Target, a DUF4240 domain-containing protein: MAAVADAYRVLMREIEFRRFSTEPRRPDERETWLEFLIDGVSFLDLVREAELPDALAEQKERSEEFPTEPAPLLAGDYANSTHLSAGHLLGEAPDRVPHGAEDDEYLLLGCACGIEECWALVAKIEADEDTVTWSDLRNTYRDWNYDSMGVLTFSRQEYERSLRAAFGS

Starting minibinder: MTIRRGDEIIIYKTYRIPDHGRSKEEMEEVFDAAVKRALIDNEAELRGEARPISTLAEVEELPGRRYQLSIEFRFKLRQ

Structure prediction before any mutation:
């Protein structure tokens, strides 16, 4: 079950982009955000599952160090991002580079508090003629392990079709 | 919240930010970054029709290892 098995398991994934709005707190503030579904599963849920071992270890360590303080479980403490363009999602240039990210990293999820500057989930996004890939997933303020997610590879044609549907061409 | 008073536009933003295990000093960096980001976003939304005059930010500690960051941006319409 070695490195050869890992190479064999490069799989094309299905992605769906869903955009929706919520009623703003104020009449003049309409917010729109973008969800990612990968093989029908929320990307946020996948990220939470991938982070869970590291988040549990951190929670345990903190509870042992400070036994009278509640220790939070921080896995999946993100929200779907607003203001992501199709160009950003195709790896052409990042729309924004949050605090702690590199200039070639693409924001996918912002902090649950609403500010990606607090922390964010970022990735490398590359597109060629046939595929779009998301790789090197990383939290901007933790050294957590995302190897279980691997490289997410999508058909470029299906990816672009879903983007067009979500952005309402 | 956006208010227009003559040739001034006033924008208020409020955020509740968890500390995520940061010290107070580390949180100051997050606050500074958040203020800078919000200013950039406001200027983009205003499409160059206004210039910033002032930015006032206040931070309040909240229960549950969180902070409330409240920001008032003032812009002046370009002539």
């Amino acid at each position: 079950m070695a490195a050869v098995a890992d190479a064999y398991r490069v799989l094309m994934r299905e992605i769906e982009f869903r955009r929706f709005s919520t009623e703003p707190r104020r009449p003049d503030e309409r917010e729109t955000w973008l969800e990612f579904l990968i093989d029908g599963v929320s990307f946020l849920d996948l990220v939470r599952e991938a982070e869970l071992p590291d988040a549990l270890a951190e929670q345990k360590e903190r509870s042992e160090e400070f036994p009278t303080e509640p220790a939070p479980l921080l896995a999946g403490d993100y929200a779907n991002s607003t203001h992501l363009s199709a160009g950003h999602l195709l790896g052409e240039a990042p729309d924004r580079v949050p605090h702690g990210a590199e200039d070639d990293e693409y924001l996918l999820l912002g902090c649950a508090c609403g500010i990606e500057e607090c922390w964010a989930l970022v990735a490398k996004i590359e597109a060629d003629e046939d595929t779009v890939t998301w790789s090197d997933l990383r939290n901007t303020y933790r050294d957590w392990n995302y190897d279980s997610m691997g490289v997410l590879t999508f058909s470029r044609q299906e990816y672009e079709r879903s983007l067009r549907a979500a952005f309402g061409s | 919240m956006t208010i227009r008073r003559g040739d001034e536009i006033i924008i208020y933003k409020t955020y509740r930010i968890p500390d995520h295990g940061r010290s107070k000093e580390e949180m100051e960096e997050v606050f500074d970054a958040a203020v800078k980001r919000a200013l950039i976003d406001n200027e983009a939304e205003l499409r160059g029709e206004a210039r910033p005059i002032s930015t006032l930010a206040e931070v309040e500690e909240l229960p549950g290892r969180r902070y409330q960051l409240s920001i008032e941006f003032r812009f002046k319409l370009r002539q």

All structures and changes in binding described here were predicted by computation, and none was measured.

Trial 1 made the substitution R37M in the binder's first helix, and predicted binding was weaker. R37 had formed a salt bridge with target E117 and a hydrogen bond to the target V97 backbone, while lying against the like-charged target R96. Methionine cannot replace those polar bonds, but the variant could not be docked reliably, leaving the cause uncertain.

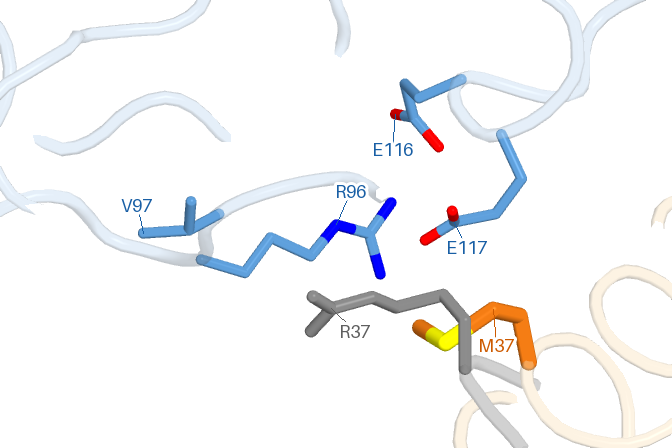
R37M with target R96, V97, E116 and E117, showing the old side chain in gray, the new in orange and the target residues in blue. In every panel, a dashed line is a polar contact in that particular model; the discussion ignores those that don't recur across predictions.

In trial 2, I17Y/V30L produced a large predicted loss. Binder I17, on the second strand, had rested on target I115 and C118, and V30, on the first helix, also met target C118. Larger side chains may have crowded this patch, although no dependable complex emerged and neither substitution was tested alone.

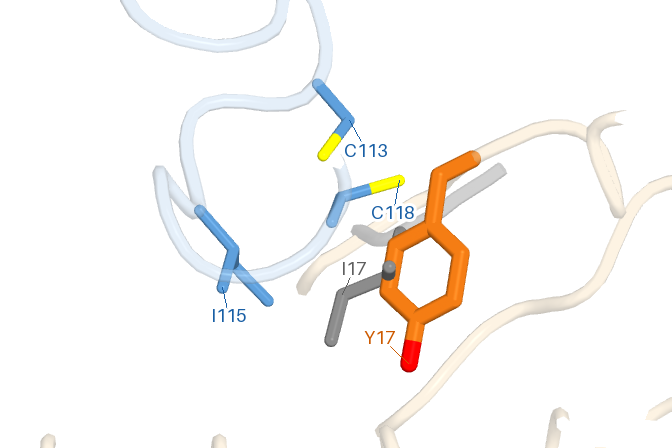
I17Y with target C113, I115 and C118.

Trial 3, M1G, left predicted binding essentially unchanged. Neither methionine nor glycine at the binder's N-terminus made lasting contact with the target. The starting design remained the baseline.

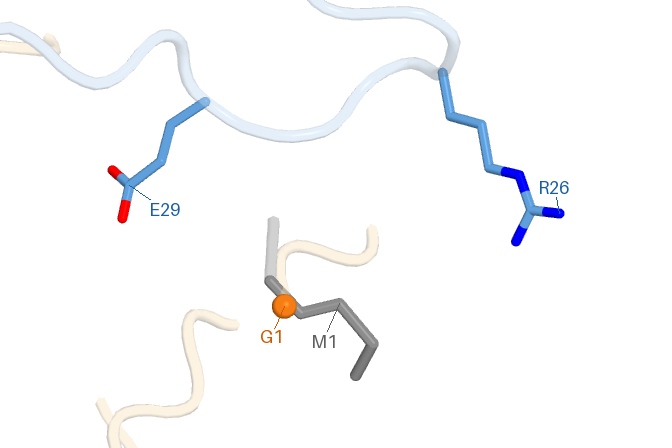
M1G with target R26 and E29.

With R22N in trial 4, predicted binding was weaker. From a binder loop, R22 had hydrogen-bonded to the target C118 backbone and leaned on target Y141. Asparagine is short and polar and may suit this partly aromatic surface poorly, though the variant's placement was too uncertain to confirm this.

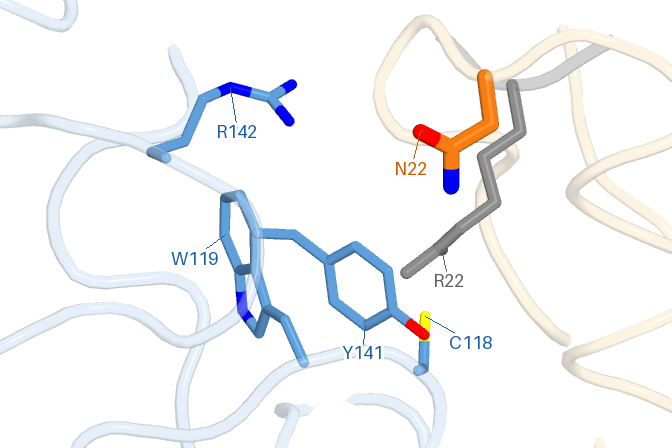
R22N with target C118, W119, Y141 and R142.

Trial 5 tested R22I, with no appreciable predicted change. Isoleucine kept none of the arginine's contacts, and some packing was lost elsewhere. However, binder D19 gained a salt bridge with target R62 and binder Y15 reached target G114, which may have compensated. The hydrogen bond from position 22 thus appeared dispensable.

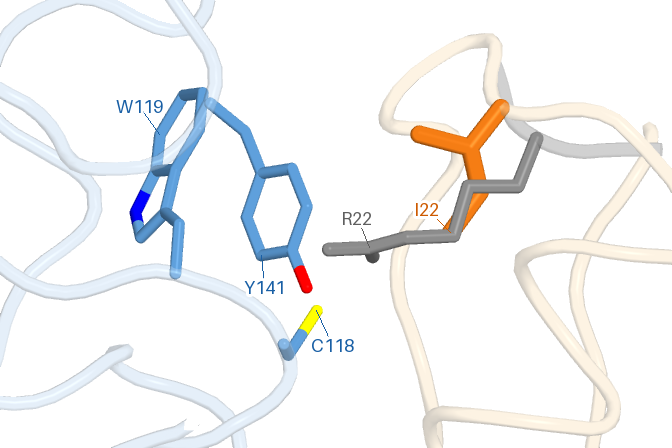
R22I with target C118, W119 and Y141.

R22Y/E29N, in trial 6, was also neutral for predicted binding. Tyrosine preserved the hydrogen bond to the target C118 backbone and lay against target C118 and Y141, apparently standing in for arginine. Binder position 29, on the first helix, only grazed target H99 before and after. The baseline kept R22 and E29.

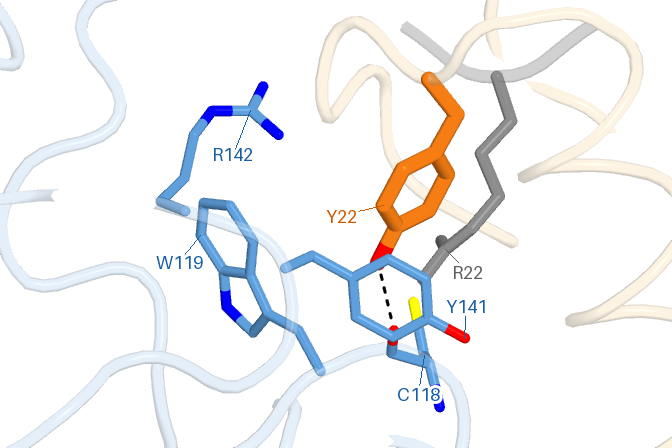
R22Y with target C118, W119, Y141 and R142.

Trial 7 introduced T2K, and predicted binding held level. The threonine on the binder's first strand had no persistent partner, whereas the lysine variant formed a backbone hydrogen bond with target D28. This added contact brought no evident benefit, and the substitution was dropped.

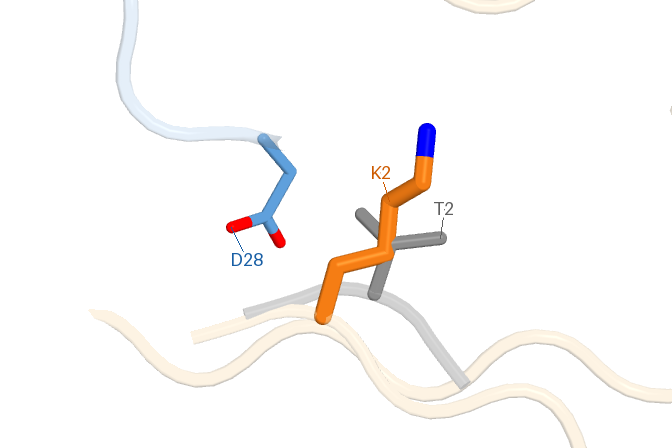
T2K with target D28.

In trial 8, I17V gave a predicted gain. Isoleucine had contacted target I115 and C118, whereas valine sat against target C113, and binder Y15 gained contact with target G114. Valine keeps the β-branching that suits a strand but is one carbon smaller, which may have let the strand settle better on this target loop. The variant became the baseline.

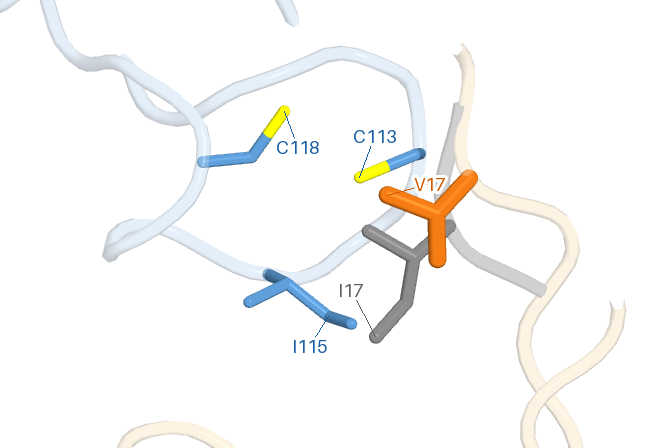
I17V with target C113, I115 and C118.

Predicted binding weakened with R37G in trial 9. Glycine gave up both the salt bridge to target E117 and the packing against target R96, leaving no stable contact. Its flexibility may also have destabilized the binder helix.

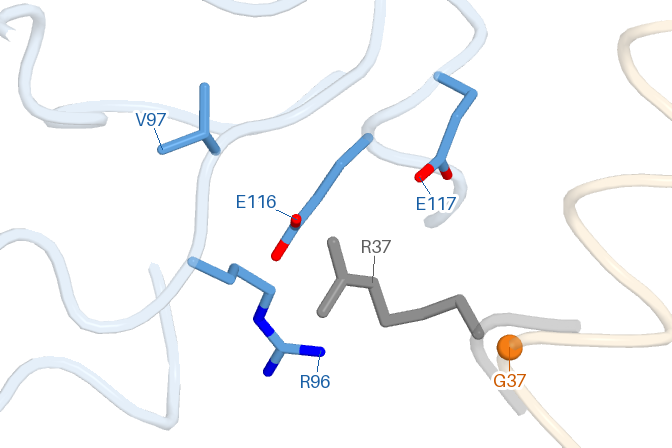
R37G with target R96, V97, E116 and E117.

Trial 10, E45R, made no real difference to predicted binding. The glutamate on the binder's first helix had no consistent target contact in this baseline, and arginine merely brushed target D28. The charge reversal was not retained.

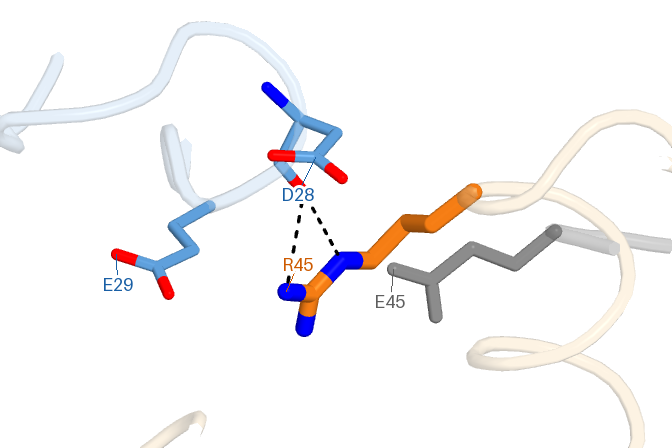
E45R with target D28 and E29.

Trial 11 repeated R37M, now alongside V17, and predicted binding stayed about the same. Methionine lost the salt bridge but packed against target R96 and E117, suggesting that a long side chain could partly replace the charge. The contacts did not explain why it had fared worse in trial 1. R37 was kept.

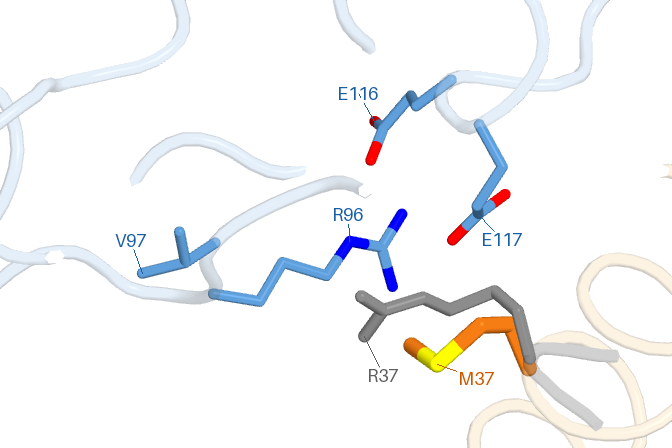
R37M with target R96, V97, E116 and E117.

V30F, in trial 12, made predicted binding much weaker. Valine had fitted against target C118, and the phenylalanine variant yielded no trustworthy binding mode. Together with trial 2, this suggested little room for a larger side chain at binder position 30.

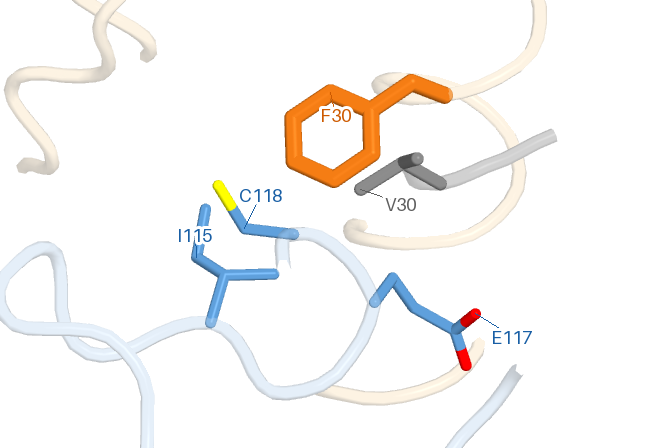
V30F with target I115, E117 and C118.

Trial 13 made the substitution D19N and returned a predicted loss. In this baseline, the aspartate in the binder loop formed a salt bridge with target R62, which asparagine scarcely reached. As the two side chains are similar in size, the missing charge was a likely cause. Contacts between binder V17 and target C113, and between binder D41 and target R96, also disappeared.

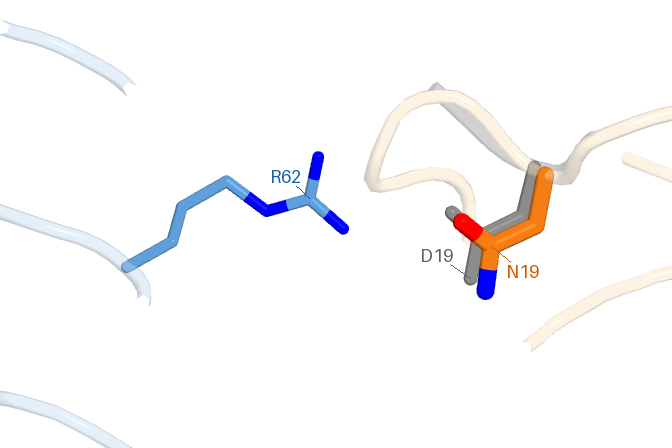
D19N with target R62.

For A34I/R37N in trial 14, predicted binding was weaker. Binder I34, on the first helix, kept the alanine's contact with target I115 and added target E117. N37 replaced the salt bridge to target E117 with a hydrogen bond and no longer reached target R96. Binder Y15, V17 and H20 each lost packing, hinting at a shifted fit that could not be assigned to either substitution.

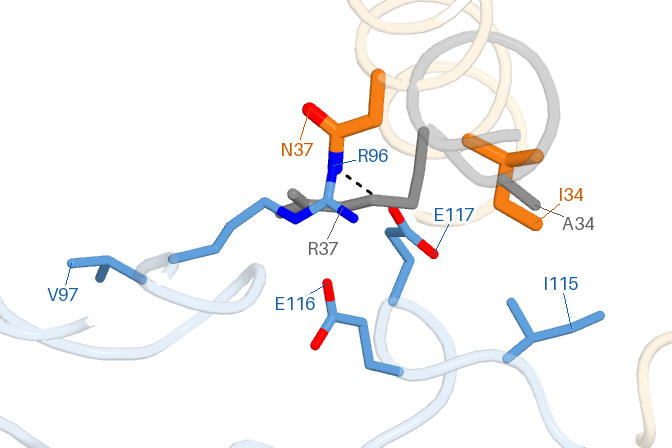
A34I/R37N with target R96, V97, I115, E116 and E117.

Trial 15 combined M1G/D41Q, and predicted binding was stronger. Binder position 1 still made no lasting contact. On the first helix, D41 had formed a salt bridge with target R96, whereas glutamine only skimmed target H83. Binder R37 shed its close approach to target R96 and packed on target E117, as did binder V30, which left target C118. Reduced repulsion may have helped. The neutral result of M1G on an earlier baseline pointed toward D41Q, but that substitution was never isolated. Both were carried forward.

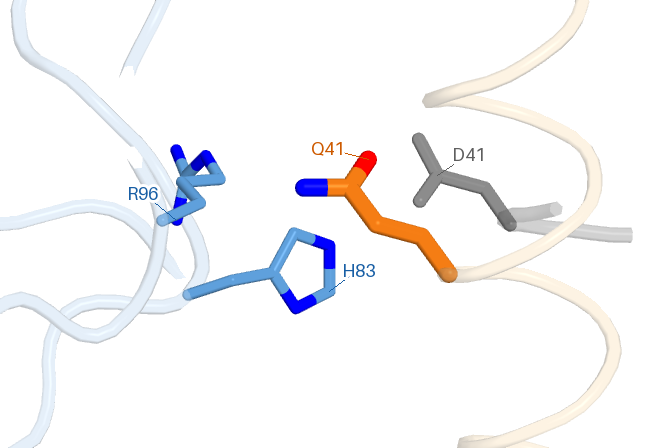
D41Q with target H83 and R96.

In trial 16, R16W/E26W caused a large predicted loss. Position 16, on the binder's second strand, had only marginal contact with target C113 as either residue. On the first helix, E26 had lightly touched target Y141, while W26 lay on target H99. Binder V17 lost target I115 and C118, which it contacted in this baseline, and binder H20 lost target Y141. The added bulk may have disturbed the central packing, despite new contacts elsewhere.

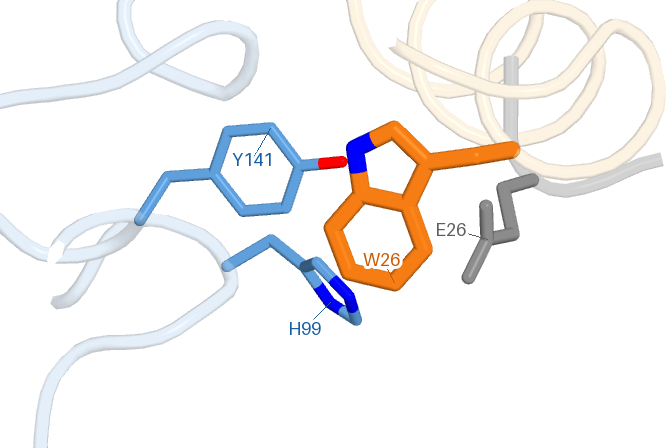
E26W with target H99 and Y141.

Trial 17, F31M, had no clear effect on predicted binding. Phenylalanine on the binder's first helix had touched target I115, and methionine did not. Binder P18 gained contact with target C118, perhaps offsetting this. The baseline retained F31.

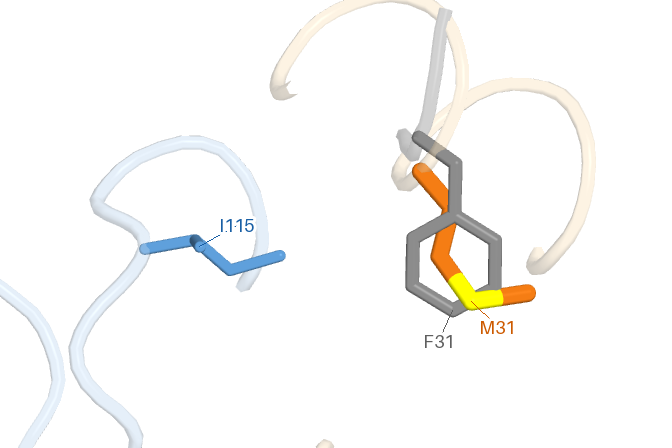
F31M with target I115.

With P52V in trial 18, predicted binding was stronger, and the substitution was kept. Neither residue, on the binder's third strand, made sustained contact with the target, but binder K13 gained a salt bridge with target E31. Valine favors strands and restores the backbone NH that proline lacks, so the benefit may have come indirectly from a more regular sheet.

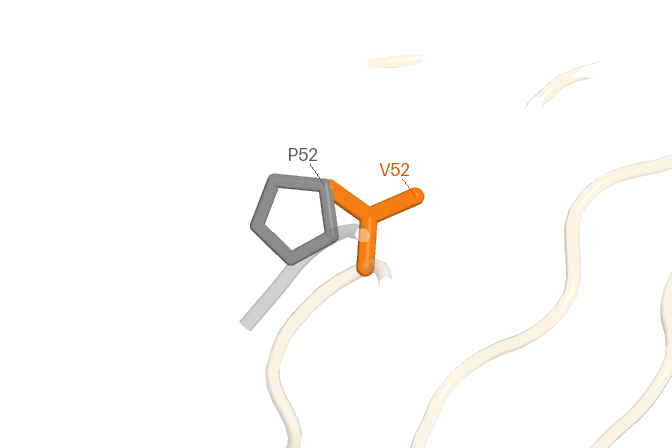
P52V, with no target residue close enough to be drawn.

The best design carried M1G/I17V/D41Q/P52V, with a confidently modelled interface and much stronger predicted binding than the starting design.

Final sequence: GTIRRGDEIIIYKTYRVPDHGRSKEEMEEVFDAAVKRALIQNEAELRGEARVISTLAEVEELPGRRYQLSIEFRFKLRQ

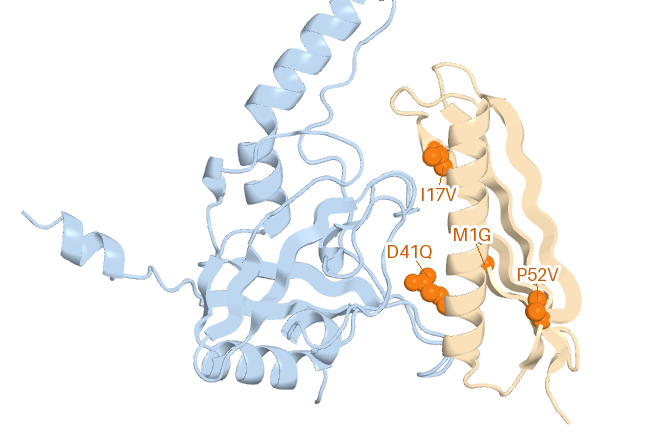
The final complex, with the target in pale blue, the binder in pale orange and side chains that differ from the start as orange spheres.

Overall, the predictions favored close, largely nonpolar packing on the target loop from C113 to W119. Binder Y15, V17 and P18 covered it from the strand, and V30, F31, A33 and A34 from the helix, with compact valines at 17 and 30. Binder H20 and R22 extended the interface to target Y141, with H20 also meeting target L74 and W119. Position 22 tolerated isoleucine, or tyrosine alongside E29N, but not asparagine.

Around this core, the predictions favored a long side chain at binder position 37, most consistently arginine, which paired with target E116 and E117 in the final model. They also preferred aspartate to asparagine at 19, although its bridge to target R62 was absent from that model. Binder K13 and E45 added polar contacts with target E31 and H83. Glutamine at 41, tested with M1G, and valine at 52 accompanied predicted gains with little or no direct contact. The predictions disfavored glycine at 37 and, most strongly, added bulk around the central patch, as in V30F, I17Y/V30L and R16W/E26W.